# Reshaping a minibinder against a FeoA-like protein

The target is a ferrous iron transporter FeoA-like domain-containing protein.

Target sequence: MPITMIKVGETNIIKRITGNDETRRHLEHLGFVIGGNVTVVNEMAGDLIVNVKDARIALSKSMANRIMV

Starting binder: MPEKFIIPEDVFKNKSKRIRRLFRKGKRLAKKSGDVRSPAARKYFLKLALYLVRRFGDSVRALRVVFVDSDGKVLHEMSMEEVLKNQ

Structure prediction before any mutation:
């Protein structure tokens, strides 16, 4: 299921990243990789705030919907 | 070291041009004066920092904000605490 459906505070393992090559490359550069952990920290102003590796990242819902856990 | 808060450009969609103008103008004035804390430069960095606090909440005050483009290139980076601490 997309990370946009995950409860705040839950850590999940990324199973798949969808979208075209540019979208997947962009998300991989930000630290989203298959097998990696992602935690939803908050949802603010229609964006999802997540932790991945050592960074807090804002994601539009469009981008967050590409991350499957 | 303060925790990074990475903000991709697509998060700001309709405001992307305005936000870019704020940090570009602040950088230009800081380079001209030789000091990022000069009154002229600080005006624009403070405006951007206050907007971020309103959008993302008070927790960002302790963070180092990093704006990136779609290729992951850093467009601008600032310590929120340094920008906000001394008016």
């Amino acid at each position: 299921m997309p990370i946009t459906m995950i409860k705040v505070g839950e850590t999940n393992i990324i199973k798949r990243i969808t979208g075209n090559d540019e979208t997947r490359r962009h998300l991989e550069h930000l630290g989203f990789v298959i097998g990696g952990n992602v935690t939803v920290v908050n949802e603010m102003a229609g964006d999802l705030i997540v932790n991945v590796k050592d960074a807090r990242i804002a994601l539009s819902k469009s981008m967050a919907n590409r991350i499957m856990v | 070291m303060p925790e990074k808060f990475i903000i991709p450009e697509d998060v700001f969609k309709n405001k992307s041009k305005r936000i870019r103008r704020l940090f570009r103008k602040g950088k230009r004035l800081a380079k001209k004066s030789g000091d990022v804390r000069s009154p002229a430069a600080r005006k624009y960095f403070l405006k951007l920092a206050l907007y971020l606090v309103r959008r993302f909440g008070d927790s960002v005050r302790a963070l180092r904000v990093v704006f990136v483009d779609s290729d992951g290139k850093v467009l601008h980076e600032m310590s929120m605490e340094e920008v906000l601490k001394n008016q």

All structures and binding effects here are computed predictions, not laboratory measurements.

## 1. K4E, V60A, L63I and S70K

In the starting binder, Lys4 pairs its backbone with target Arg56, Leu63 leans on that arginine, and Ser70 makes a backbone hydrogen bond to target His26. Val60 has no steady partner. The variant ranks far worse. It cannot be docked reliably, and no single swap can be blamed.

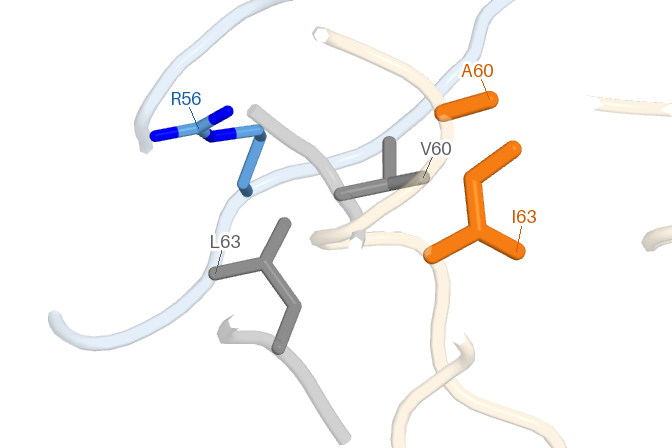
L63I and V60A overlaid on the earlier pose near target Arg56, with old side chains gray, new ones orange and target residues blue. Each close-up shows one of several predicted models, with close polar atoms joined by dashes; the text follows the consensus of the predictions, so the two can differ.

## 2. K4N, I6T, V11L and G72K

Binder Lys4 and Ile6 pair with the target strand at Arg56 and Ala58. Ile6 also contacts target Ala55 and Ile57, Val11 meets target Ala58 and Leu59, and Gly72 grazes target His29. These swaps are predicted to be severely damaging. No convincing pose remains, perhaps partly because threonine offers less hydrophobic surface than isoleucine.

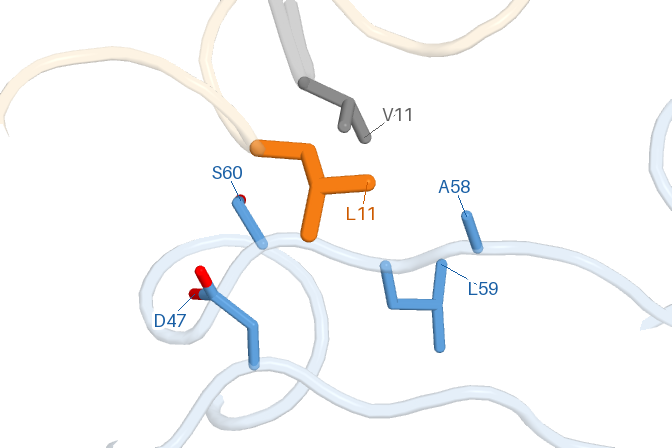
V11L beside target Asp47, Ala58, Leu59 and Ser60.

## 3. F56W and S59W

Phe56, in the binder's third helix, rests on target Ile49 and Ala58, while loop residue Ser59 brushes target Arg56. The pair is predicted to be tolerated, leaving the starting design as the current lead. Trp56 adds target Met44 and a hydrogen bond to Asp47, and Trp59 covers target Ile49 and Arg56. Binder Leu63 loses its contact, which may offset the gains.

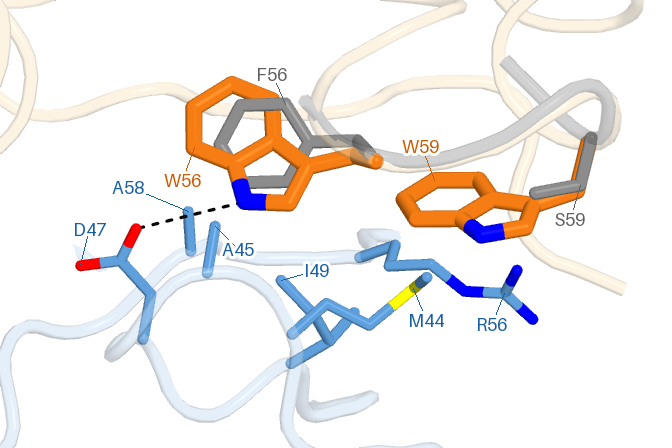
F56W and S59W among target Met44, Asp47, Ile49 and Arg56.

## 4. R55L and S79A

Binder Arg55, also in the third helix, forms a salt bridge with target Asp47; Ser79 makes no lasting contact. The result is a poorer predicted binder. Leu55 only skims target Met44 and Ala45, and the lost charge pair probably outweighs contacts gained elsewhere.

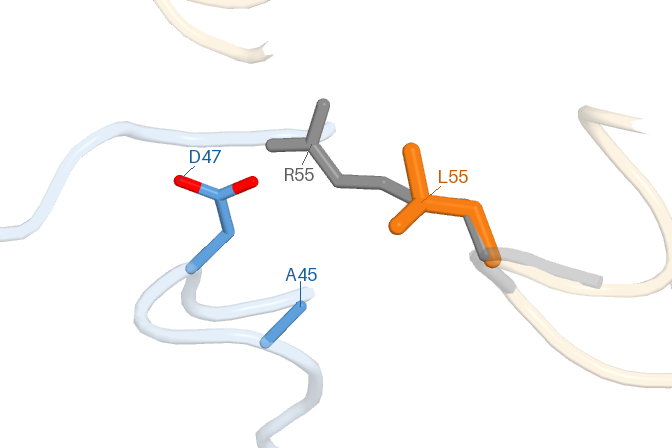
R55L near target Ala45 and Asp47.

## 5. E3W and I6F

Binder Glu3 forms a salt bridge with target Arg56, and Ile6 lies against target Ala55 and Ile57. Swapping both is expected to reduce affinity sharply. The binder has no dependable placement; phenylalanine may crowd the paired strands, though the tryptophan could also be responsible.

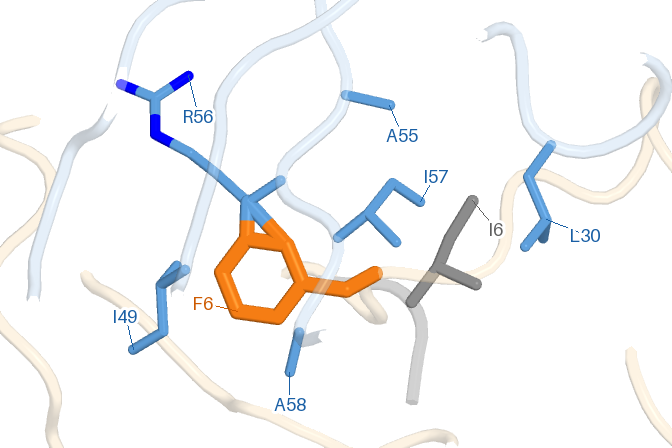
I6F amid target Leu30, Ala55, Ile57 and Ala58.

## 6. F56L and D58E

Binder Phe56 sits on target Ile49 and Ala58, while loop residue Asp58 has no stable contact. This variant ranks better and becomes the current lead. Leu56 meets target Met44 and Ile49, Glu58 makes a backbone hydrogen bond to target Arg56, and binder Glu3 pairs its backbone with target Asp54. The added backbone bonding may explain the gain, which comes despite losing binder Arg55's salt bridge.

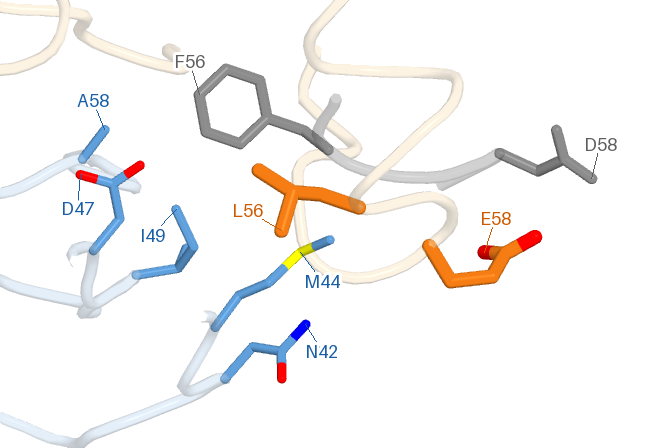
F56L and D58E with target Asn42, Met44, Ile49 and Ala58.

## 7. E3R, D10S, L52M and S70F

Binder Glu3 pairs with target Asp54, Asp10 hydrogen-bonds to target Ser60 and touches Met63, and Ser70 bonds to target His26. Leu52 lacks a steady partner. The combination is predicted to be advantageous and is carried forward. Arg3 and Phe70 keep their backbone bonds, and Met52 just reaches target Ala58. Ser10 hydrogen-bonds to target His26, and both it and Phe70 press against that histidine, so better coverage of the target helix is a plausible cause.

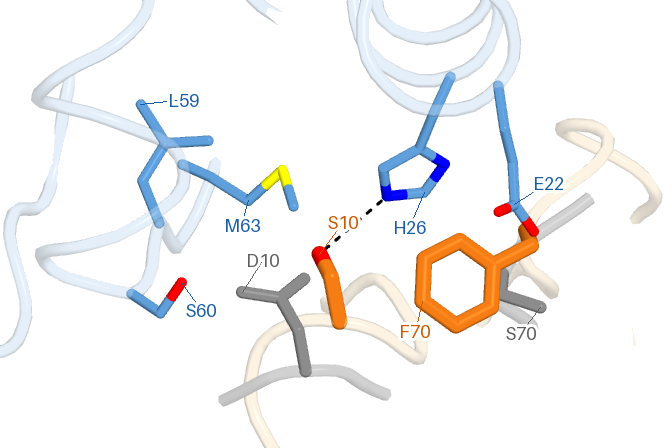
D10S and S70F around target His26, Ser60 and Met63.

## 8. V11L and L56F

Val11, in the binder's first helix, contacts target Ala58 and Leu59; Leu56 contacts target Met44 and Ile49. Together the swaps are expected to enhance affinity, and both join the current lead. Leu11 extends to target Ser60, while the restored Phe56 spans target Asn42, Glu43, Met44, Asp47 and Ile49. Binder Arg55 gains a hydrogen bond to the target's Met44 backbone. The larger side chains probably fill the interface more completely.

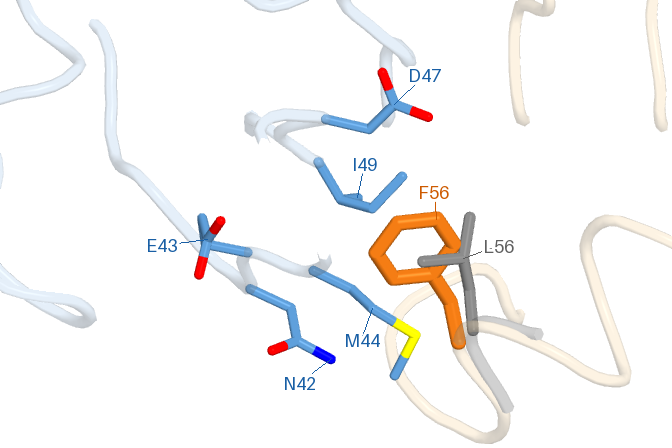
L56F against target Asn42, Glu43, Met44, Asp47 and Ile49.

## 9. S10Y and F56S

Binder Ser10 engages target His26 and Met63, and Phe56 covers the target patch around Met44 and Ile49. The variant ranks far below the current lead. Tyr10 retains only target Met63, and Ser56 makes just a backbone hydrogen bond to target Asn42. Binder Arg55 also loses its hydrogen bond and the salt bridge it had regained. Uncovering the patch and releasing the histidine may both matter.

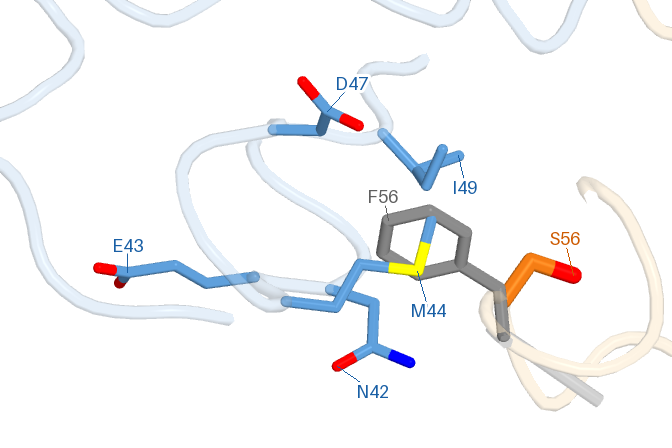
F56S facing target Asn42, Met44 and Ile49.

## 10. R3Y and D71S

Binder Arg3 lies against target Asp54 and pairs with its backbone, while Asp71 lightly touches target His29. These loop swaps give a much poorer predicted binder. No trustworthy pose emerges. Removing a positive charge beside the target aspartate might contribute, but the contacts hardly explain so large a drop.

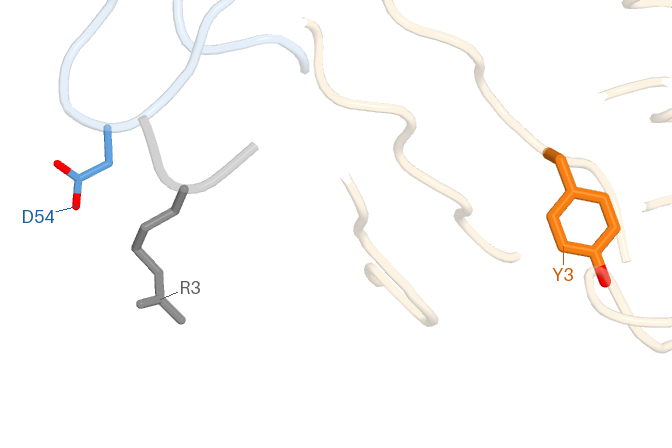
R3Y superimposed on the earlier pose beside target Asp54.

## 11. R3E and R55L

Both binder arginines face acidic residues: Arg3 meets target Asp54, and Arg55 bonds to target Asp47 and the Met44 backbone. Replacing them is predicted to be highly damaging. Glu3 finds a salt bridge with target Arg56, but Leu55 merely grazes target Met44. As in variant 4, the lost positive charge at position 55 is a likely contributor, though neither variant isolates it.

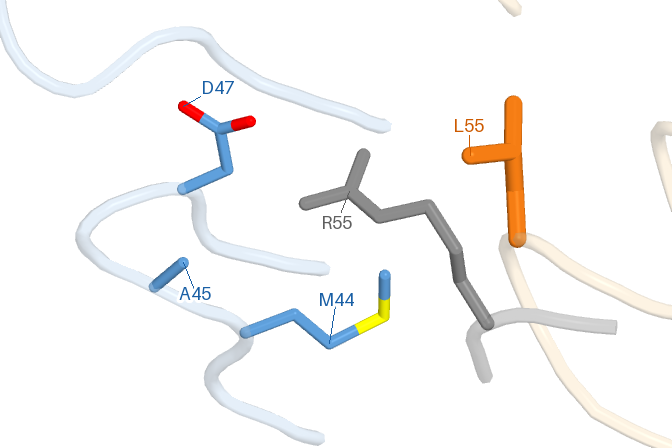
R55L alongside target Met44, Ala45 and Asp47.

## 12. F5D, L11N, R55W and V68I

Binder Phe5 lies across target Ile49, Arg56 and Ala58, and Leu11 along target Ala58 to Ser60. Arg55 holds target Asp47 and Met44, while Val68 brushes target Leu30. Expected affinity falls steeply. The complex cannot be modelled with confidence, plausibly because polar groups replace hydrophobic anchors just as a charge pair disappears.

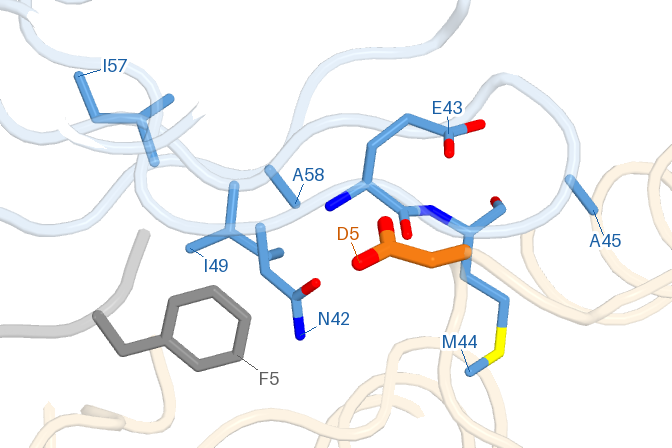
F5D overlaid on the earlier pose near target Ile49, Ile57 and Ala58.

## 13. K4E and R55K

Binder Lys4 meets target Arg56 backbone to backbone, and Arg55 bonds to target Asp47 and Met44. The variant ranks about level with the current lead, which stays. Glu4 preserves the strand pairing despite its reversed charge, while Lys55 keeps the salt bridge and rests on target Met44. Apparently neither position needs its original side chain.

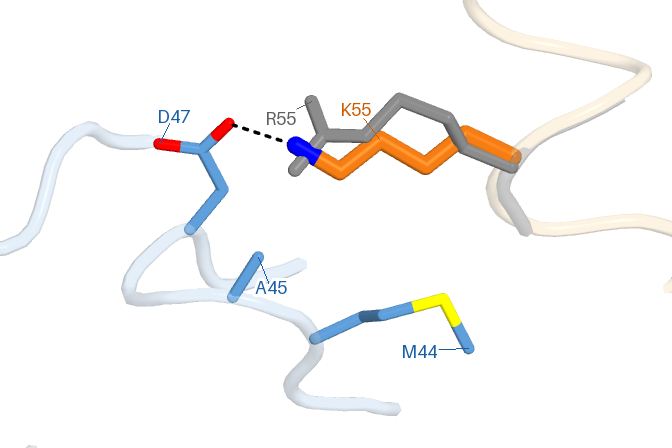
R55K next to target Met44, Ala45 and Asp47.

## 14. S10M and F56V

Binder Ser10 hydrogen-bonds to target His26, and Phe56 spreads over the target's Met44 and Ile49 patch. These swaps are expected to reduce affinity greatly. Met10 touches target Thr23, His26 and Met63 without that hydrogen bond. Val56 has only target Ile49 and a backbone bond to Asn42. This echoes variant 9, suggesting a cost to enlarging position 10, shrinking position 56, or both.

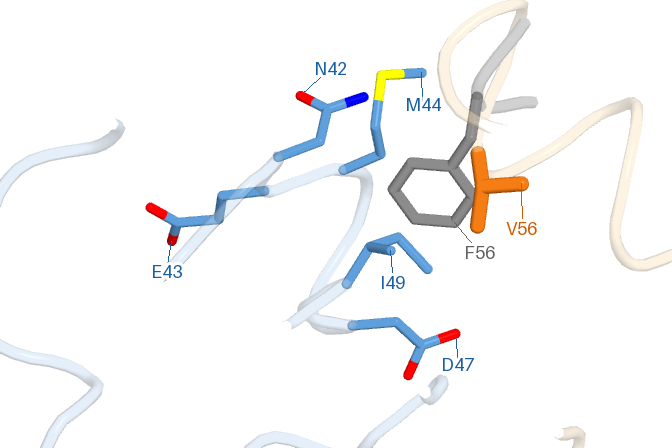
F56V opposite target Asn42, Met44 and Ile49.

## 15. F5M and P8I

On the binder's first strand, Phe5 covers target Ile49, Arg56 and Ala58, and Pro8 nestles against target Leu30 and Ala58. The variant ranks much worse. Its placement is uncertain, so the flat ring, the rigid proline or both may help seat this strand.

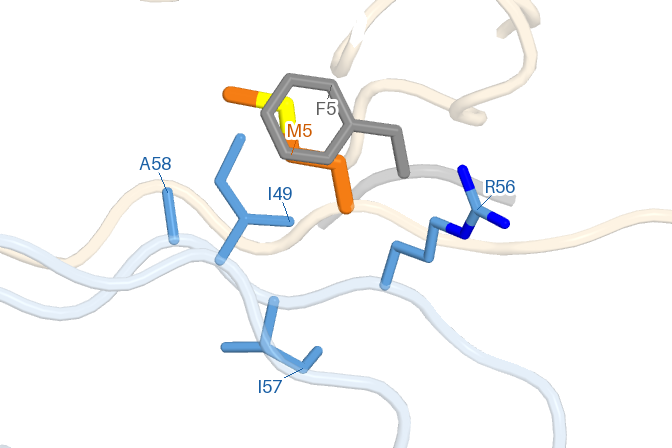
F5M with target Ile49, Arg56, Ile57 and Ala58.

## 16. L11V and R55K

Binder Leu11 touches target Ala58, Leu59 and Ser60, while Arg55 engages target Asp47 and Met44. The swaps are predicted to be tolerated, without gain, and are not kept. Val11 reaches the same residues and Lys55 maintains the salt bridge, which likely explains the unchanged standing.

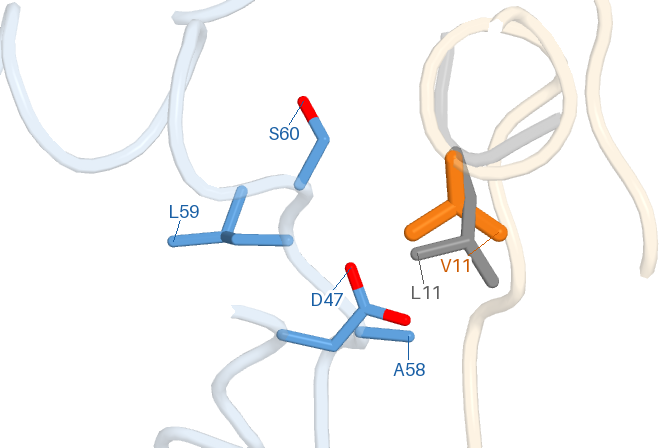
L11V by target Asp47, Ala58, Leu59 and Ser60.

## The final design

Variant 8 is the best overall and ranks far better than the start, with a confidently predicted interface. It carries E3R, D10S, V11L, L52M, D58E and S70F, with position 56 back to phenylalanine.

Final binder: MPRKFIIPESLFKNKSKRIRRLFRKGKRLAKKSGDVRSPAARKYFLKLALYMVRRFGESVRALRVVFVDFDGKVLHEMSMEEVLKNQ

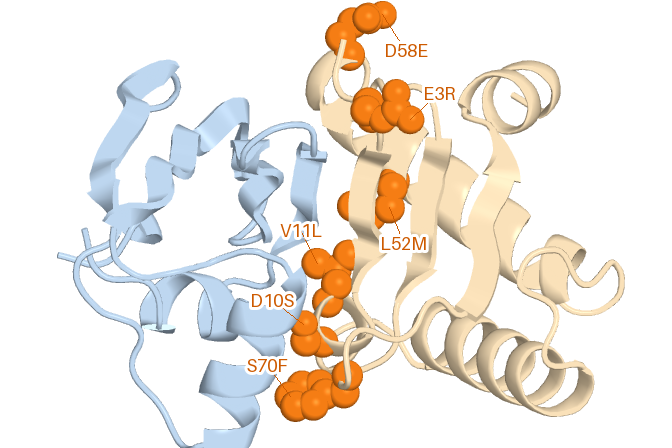
The final complex, with the target pale blue, the binder pale orange and side chains that differ from the start as orange spheres.

## What this target wants

The predictions favor a binder strand whose backbone, at positions 3, 4 and 6, pairs with target Asp54, Arg56 and Ala58. Binder Phe5, Ile6 and Pro8 supply hydrophobic contact along it, helped by leucine or valine at 11, while position 4 accepts either charge.

On one flank, the models prefer a large hydrophobic residue at binder position 56, over target Met44 and Ile49, and arginine or lysine at 55 for target Asp47. On the other, the best design meets target His26 with a small hydrogen-bonding Ser10 and an aromatic Phe70.

The predictions argue against disturbing the strand's hydrophobic residues, removing the charge at 55, or combining a bulky residue at 10 with a small one at 56. Because every variant combines swaps, these preferences for individual positions remain inferences.